Side-chain edits in a minibinder against a Synechocystis nucleotidyl transferase domain protein

The starting design was a 63-residue minibinder against a polymerase nucleotidyl transferase domain-containing protein from Synechocystis. All structures and binding outcomes described here were computed, not measured.

Target sequence: MATSNLFSQFTLADTLTKLRADLEKRYGDRLAKVILFGSQARGEAESTSDVDILVVLKGKVDPVAEINANSNWLSDFCLETEQLVNCLYLSDTDFAHEDTALLKNIRREGILL

Starting binder sequence: SEEEERRAIIIRLIEQAARRLIEIMEEYFPNPDLSEDDIELALQFLIAILVLYPNYTRRLRRL

Predicted complex (target, then binder):
Amino acid sequence: MATSNLFSQFTLADTLTKLRADLEKRYGDRLAKVILFGSQARGEAESTSDVDILVVLKGKVDPVAEINANSNWLSDFCLETEQLVNCLYLSDTDFAHEDTALLKNIRREGILL
Amino acid sequence: SEEEERRAIIIRLIEQAARRLIEIMEEYFPNPDLSEDDIELALQFLIAILVLYPNYTRRLRRL
């Protein structure tokens, strides 16, 4: 309870479990990895911290198109769980090979869901 | 009431998203050494948060 919003219907663990399940339904076999990163993954989260998620997909990915395609679902998800969840999308090839500061942090600190 | 609770949740989510936009700007744009790929990921982050506002604003008007 100390890390939960008083009005939350979900704990962080419940939120992550439901998120993984919903993503499996949406993407099926295309879903390669779901990675928690940011302050929640580092154990530095405050009670109001966002939940930052990297969604790694097989095949070609247009990240902005995926964000837009999922926006209504994710908005409903956040309202239902009372958590602000941010999802970024990337191909498995780009995740494996891109040398960005954020991806280095995710590879170092991320928690595979 | 249930309607008042839902309104409060939506308002809090909007406030969290606004704070997150500021955090992303501070984290990714204060340093000119960021690569173009770093900037693209930061922009993706901003876009992911920004698409939430119309959805939540509509929900508030409905309440």
């Amino acid at each position: 309870m100390a890390t939960s919003n008083l009005f939350s219907q979900f704990t962080l663990a419940d939120t992550l479990t439901k998120l993984r399940a919903d993503l499996e339904k949406r993407y099926g076999d295309r879903l390669a990895k779901v990675i928690l990163f940011g302050s929640q993954a580092r154990g530095e989260a405050e009670s109001t911290s966002d939940v930052d998620i990297l969604v790694v997909l097989k095949g070609k990915v247009d990240p902005v198109a995926e964000i837009n395609a999922n926006s209504n679902w994710l908005s409903d998800f956040c309202l239902e769980t009372e958590q602000l969840v941010n999802c970024l999308y990337l191909s498995d090839t780009d995740f494996a090979h891109e040398d960005t500061a954020l991806l280095k942090n995710i590879r170092r600190e991320g928690i595979l869901l | 009431s249930e309607e008042e609770e839902r309104r409060a949740i939506i308002i809090r989510l909007i406030e969290q998203a606004a704070r997150r936009l500021i955090e992303i700007m501070e984290e990714y744009f204060p340093n000119p050494d960021l690569s173009e790929d770093d900037i693209e990921l930061a922009l993706q982050f901003l876009i992911a948060i920004l698409v939430l506002y119309p959805n939540y604003t509509r929900r508030l008007r409905r309440l």

Two binder helices formed the interface. The first lay against target Cys78, Leu79, Glu82 and Leu84 and reached the acidic pair Asp50 and Asp52. The second ran from target residues 100–103, across strand residues Asn86 and Leu88, and along the helical surface from Pro63 to Leu79. Each mutant was made from the best design so far and compared with it.

(1) R20K changed a first-helix arginine that formed salt bridges with target Asp50 and Asp52. The mutant was predicted to bind better, and the edit was kept. Lysine preserved both the salt bridges and the packing on Asp50. A positive charge suits this acidic pair, but the contacts did not explain the preference for lysine.

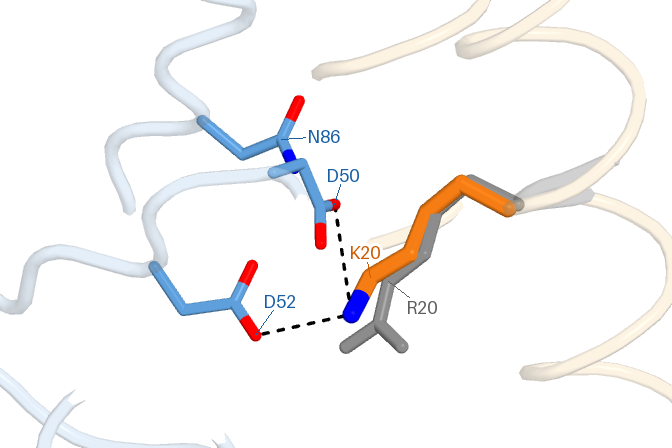
R20K beside target Asp50, Asp52 and Asn86, with the old side chain gray, the new one orange and target residues blue. Here and below, any dashes link polar atoms that lie close in one sampled model; the discussion ignores those that don't recur across predictions.

(2) Q16M/L41M/A48D altered binder Gln16, which hydrogen-bonded to the target Thr48 backbone; Leu41, which lay against target Leu102 and Leu103; and Ala48, which touched target Ile67. Once these edits were introduced, the modelled interaction weakened greatly, and they were discarded. Met16 lost the hydrogen bond, Met41 added contact with Thr100, and Asp48 met Ile67 and Asn86. A carboxylate against hydrophobic Ile67 may have been costly, although no edit was isolated.

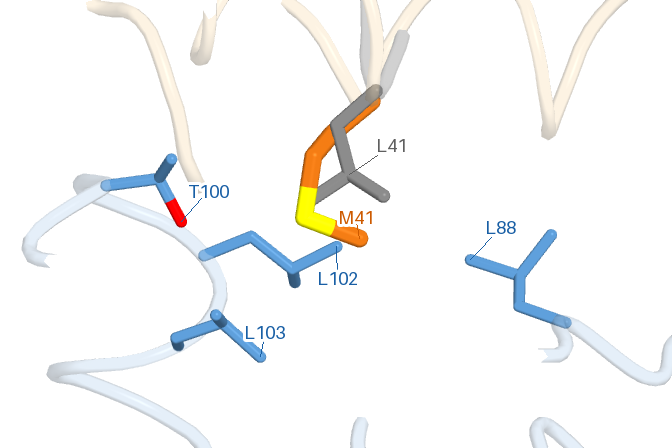
L41M with target Leu88, Thr100, Leu102 and Leu103.

(3) D38Q replaced a second-helix aspartate that rested on target Thr100 and hydrogen-bonded to the Ala101 backbone. Predicted affinity fell, so aspartate stayed. Glutamine only grazed Ala101, suggesting that the shorter, charged side chain was better placed to accept the backbone hydrogen bond.

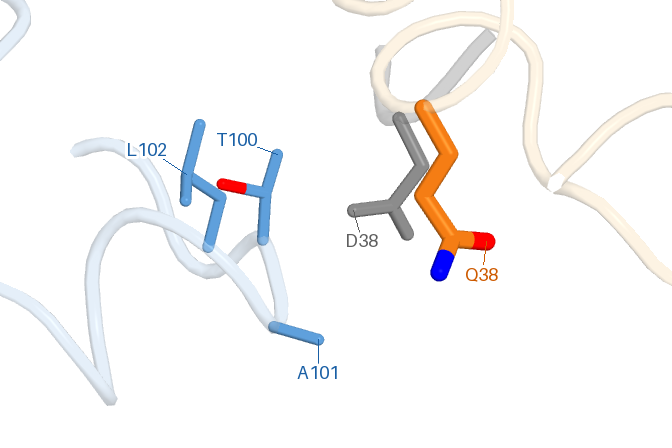
D38Q with target Thr100, Ala101 and Leu102.

(4) I9E/L41Y/L52Y changed binder residues that touched target Glu82, the Leu102/Leu103 pair and Ser75, respectively. The computed effect on binding was strongly unfavorable, and the mutant was dropped. It could not be placed reliably on the target, so its contacts were unknown. Charge repulsion from Glu82 and crowding by either tyrosine were possible causes.

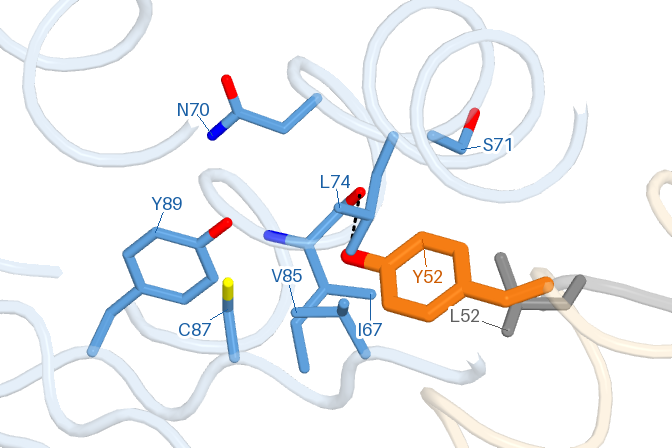
L52Y with nearby target residues, including Ile67, Ser71, Leu74 and Cys87.

(5) R59M replaced a second-helix arginine that formed a salt bridge with target Asp76 and touched Leu79. Predicted engagement improved, and the edit was carried forward. Met59 lay against Ser75 and Asp76, while binder Arg12 gained a salt bridge with target Glu82. Nonpolar packing here may have been worth more than the original ion pair.

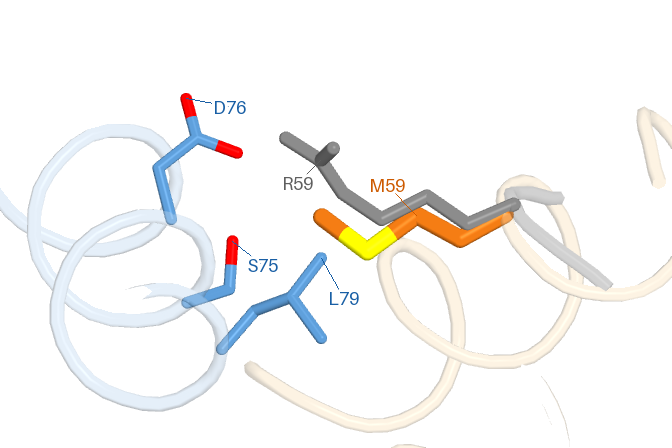
R59M with target Ser75, Asp76 and Leu79.

(6) R6T/D37G/F45R altered binder Arg6, which touched target Leu79; Asp37, which grazed target Thr100; and Phe45, which lay against target Phe37, Asp52 and Leu88. Together the edits raised predicted affinity and were retained. Thr6 and Gly37 made much the same contacts as before, whereas Arg45 packed against Leu88 and Leu102. Arginine's aliphatic stem can cover leucines, and the acidic surroundings may have suited its charge, but its contribution was not isolated.

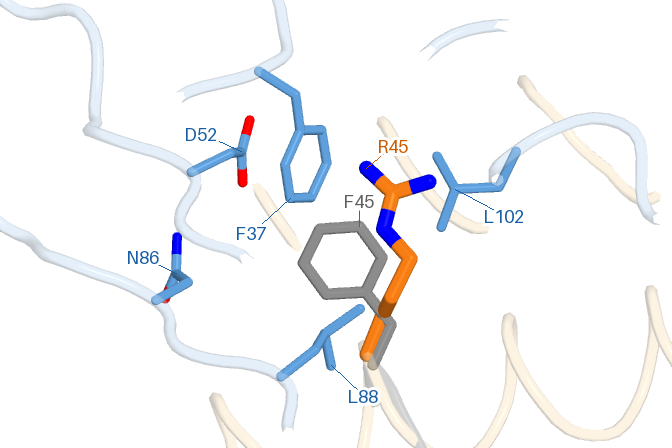
F45R with target Phe37, Asp52, Asn86, Leu88 and Leu102.

(7) I9A/A48G/Y56F changed binder Ile9, against target Leu79 and Glu82; Ala48, against Ile67; and Tyr56, hydrogen-bonded to the Ser75 backbone. This mutant was predicted to bind about as well as the best design so far and was not adopted. Ala9 lost Leu79, and Gly48 made only marginal contact. Phe56 gave up the hydrogen bond but reached Cys78 and Leu84, so gains and losses in packing may have cancelled.

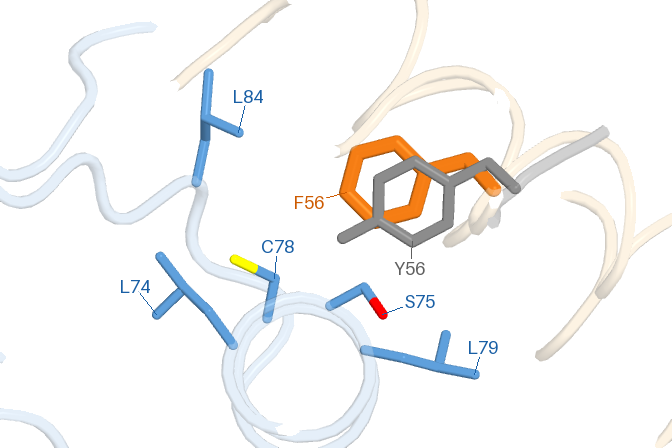
Y56F with target Leu74, Ser75, Cys78, Leu79 and Leu84.

(8) I9Y/Q44L/N55D altered binder Ile9 again, along with Gln44, which touched target Pro63, and Asn55, which hydrogen-bonded to target Ser71, Asn72 and Ser75. With these edits the modelled interaction weakened sharply, and they were rejected. No dependable binding arrangement emerged. Aspartate lacks the amide that lets asparagine donate to a backbone carbonyl, and tyrosine may have crowded position 9, but the cause remained unresolved.

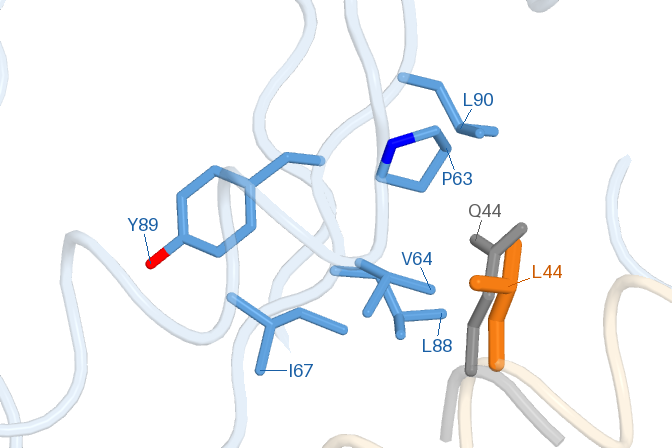
Q44L with target Pro63, Val64, Ile67, Leu88, Tyr89 and Leu90.

(9) A48K lengthened the small second-helix side chain that faced target Ile67. Predicted affinity was greatly reduced, and alanine was retained. Lys48 hydrogen-bonded to Asn86 and the Val85 backbone, but binder Arg45 lost target Leu102, Val51 lost Ser71, and Arg12 lost its salt bridge. As with the earlier aspartate, a larger, charged residue probably fitted poorly here, despite its added contacts.

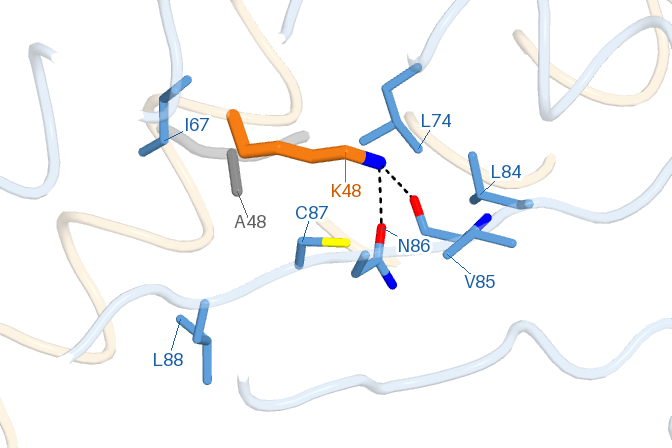
A48K with nearby target residues, including Ile67, Val85 and Asn86.

(10) E5R/P54D/Y56F changed binder Glu5 and Pro54, neither in steady contact with the target, and Tyr56 at target Ser75. The computed effect on binding was favorable, and this mutant became the best design so far. Arg5 formed a salt bridge with Glu82, and Phe56 again reached Cys78 and Leu84. Asp54 made no steady contact, although removing proline may have regularized the helix. Each edit could have helped, and none could be credited alone.

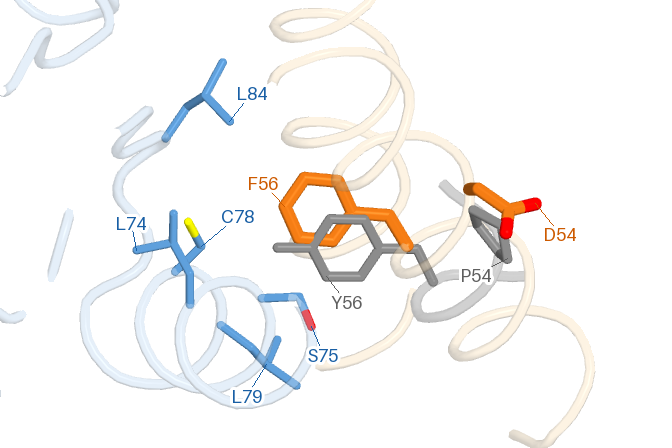
Y56F and P54D, with target Leu74, Ser75, Cys78, Leu79 and Leu84.

(11) M25T replaced a first-helix methionine with no lasting target contact. Predicted engagement was comparable to that of the best design so far, and the edit was not kept. Threonine also stayed clear of the target, which probably explained the indifference.

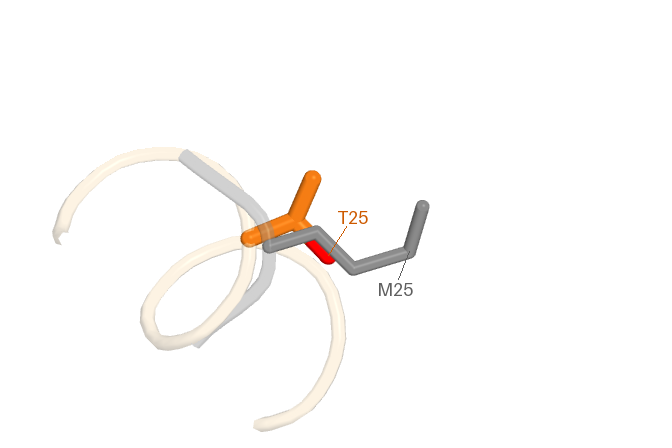
M25T, with no target residue close enough to be drawn.

(12) E40R reversed the charge of a second-helix residue that had no steady target partner. The edit left predicted affinity essentially unchanged and was set aside. Arg40 formed a salt bridge with target Glu98, while binder Ile47 lost target Val64. An ion pair at the edge of the interface may have offered little net gain.

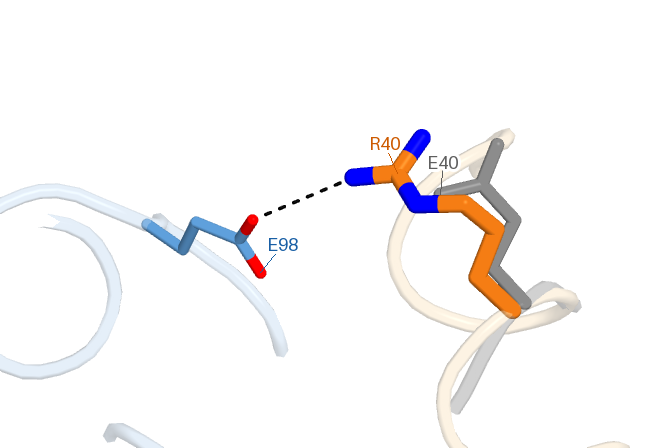
E40R with target Glu98.

(13) Q44I changed the binder glutamine beside target Pro63. The mutant was predicted to bind much as before, and glutamine stayed. Isoleucine made the same contact, suggesting that the amide was dispensable and that hydrophobicity here was unlikely by itself to explain mutant 8.

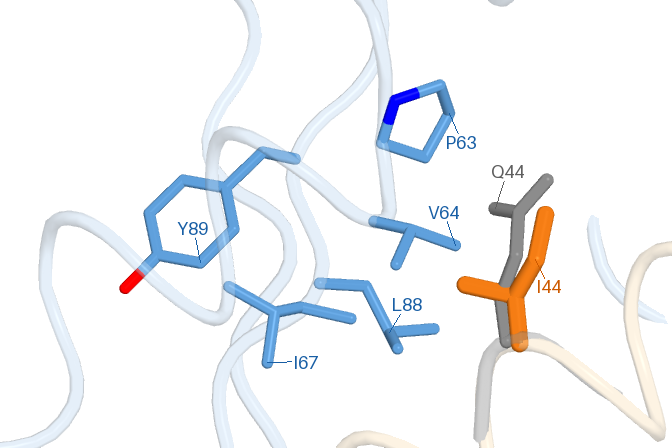
Q44I with target Pro63, Val64, Ile67, Leu88 and Tyr89.

(14) I9A/I11Q/V51A altered binder Ile9, against target Leu79 and Glu82; Ile11, which had no steady contact; and Val51, against target Ile67 and Ser71. The modelled interaction persisted at about the same strength, and the edits were not adopted. Both alanines made less contact, Gln11 stayed off the target, and Arg5 lost its salt bridge. Binder Ile10 and Leu13 took up contact with Leu79, perhaps compensating.

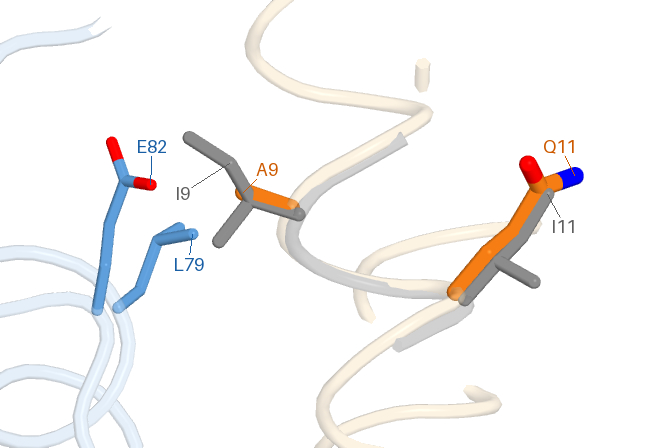
I9A and I11Q with target Leu79 and Glu82.

(15) E40R/I49T/V51A revisited binder Glu40 and Val51 and changed Ile49, which rested on target Leu84. Predicted affinity was about the same, so the best design so far stood. Thr49 exchanged that packing for a hydrogen bond to target Asn86, possibly an even trade, and Ala51 again only brushed the target. Arg40 found no steady partner this time, casting doubt on its earlier salt bridge.

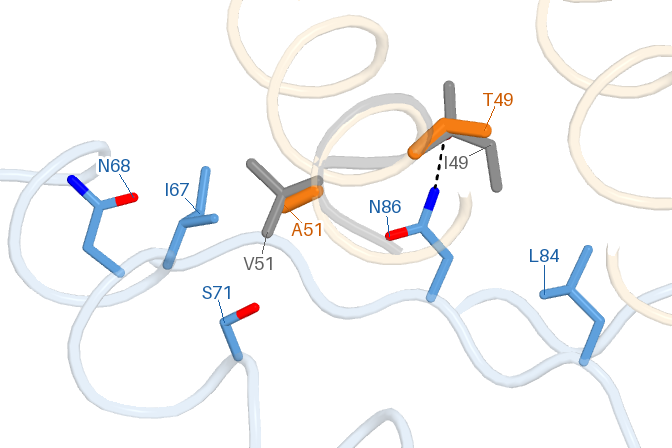
V51A and I49T with target Ile67, Asn68, Ser71, Leu84 and Asn86.

(16) Q16K replaced the first-helix glutamine that hydrogen-bonded to the target Thr48 backbone and touched Leu84. The computed effect on binding was negligible, and the edit was not retained. Lysine preserved both interactions, probably because it also carries a donor on a long stem, although binder Lys20 lost its salt bridge with target Asp50.

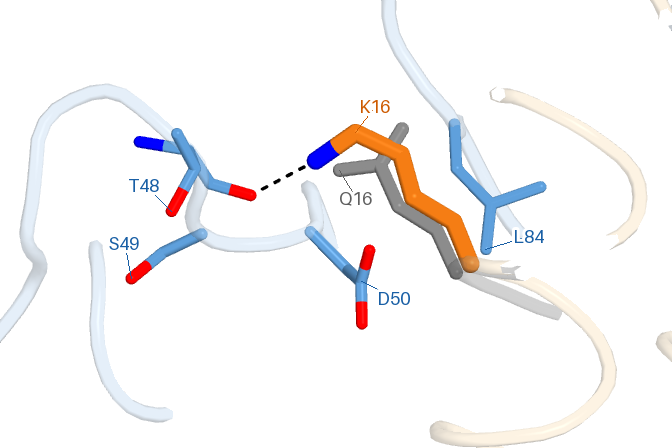
Q16K with target Thr48, Ser49, Asp50 and Leu84.

The best design overall was mutant 10, which carried E5R/R6T/R20K/D37G/F45R/P54D/Y56F/R59M. It was predicted to bind far better than the starting design, with a confidently modelled interface.

Final binder sequence: SEEERTRAIIIRLIEQAARKLIEIMEEYFPNPDLSEGDIELALQRLIAILVLYDNFTRMLRRL

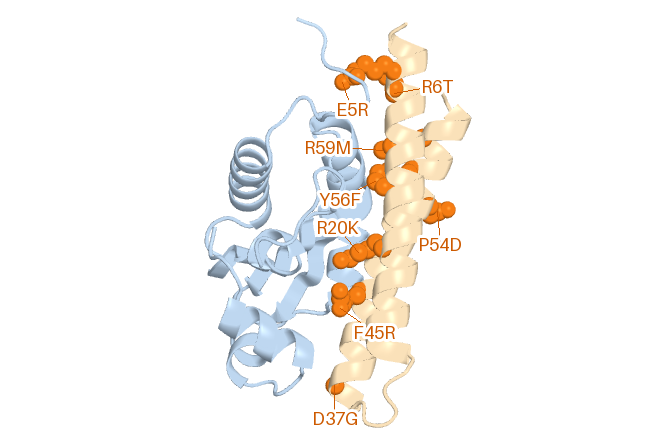
The final complex, with the target pale blue, the binder pale orange and side chains that differ from the start as orange spheres.

For this target, the predictions favored positive charge on the first helix, facing the acidic loop and strand residues: lysine at binder position 20 for Asp50 and Asp52 and, less certainly, arginine at 5 for Glu82. They also favored backbone hydrogen bonds, with aspartate at 38 for target Ala101 and, on weaker evidence, a long donor at 16 for Thr48 and asparagine at 55 for Ser71. Nonpolar packing came from binder Leu13 and Phe56 on target Cys78 and Leu84, Leu41 and the stem of Arg45 on Leu102, and Leu52 and Met59 on Ser75. Phe56 and Arg45 were supported only in combination with other edits.

Binder positions 25, 40 and 44 tolerated the single edits tried, and 49 and 51 accepted smaller residues in combination. The predictions argued most clearly for keeping position 48 small and uncharged against target Ile67, and for avoiding glutamine at 38. Glutamate or tyrosine at 9, tyrosine at 41 or 52, and aspartate at 55 appeared only in combined mutants with much weaker predicted binding, so these warranted caution without being individually excluded.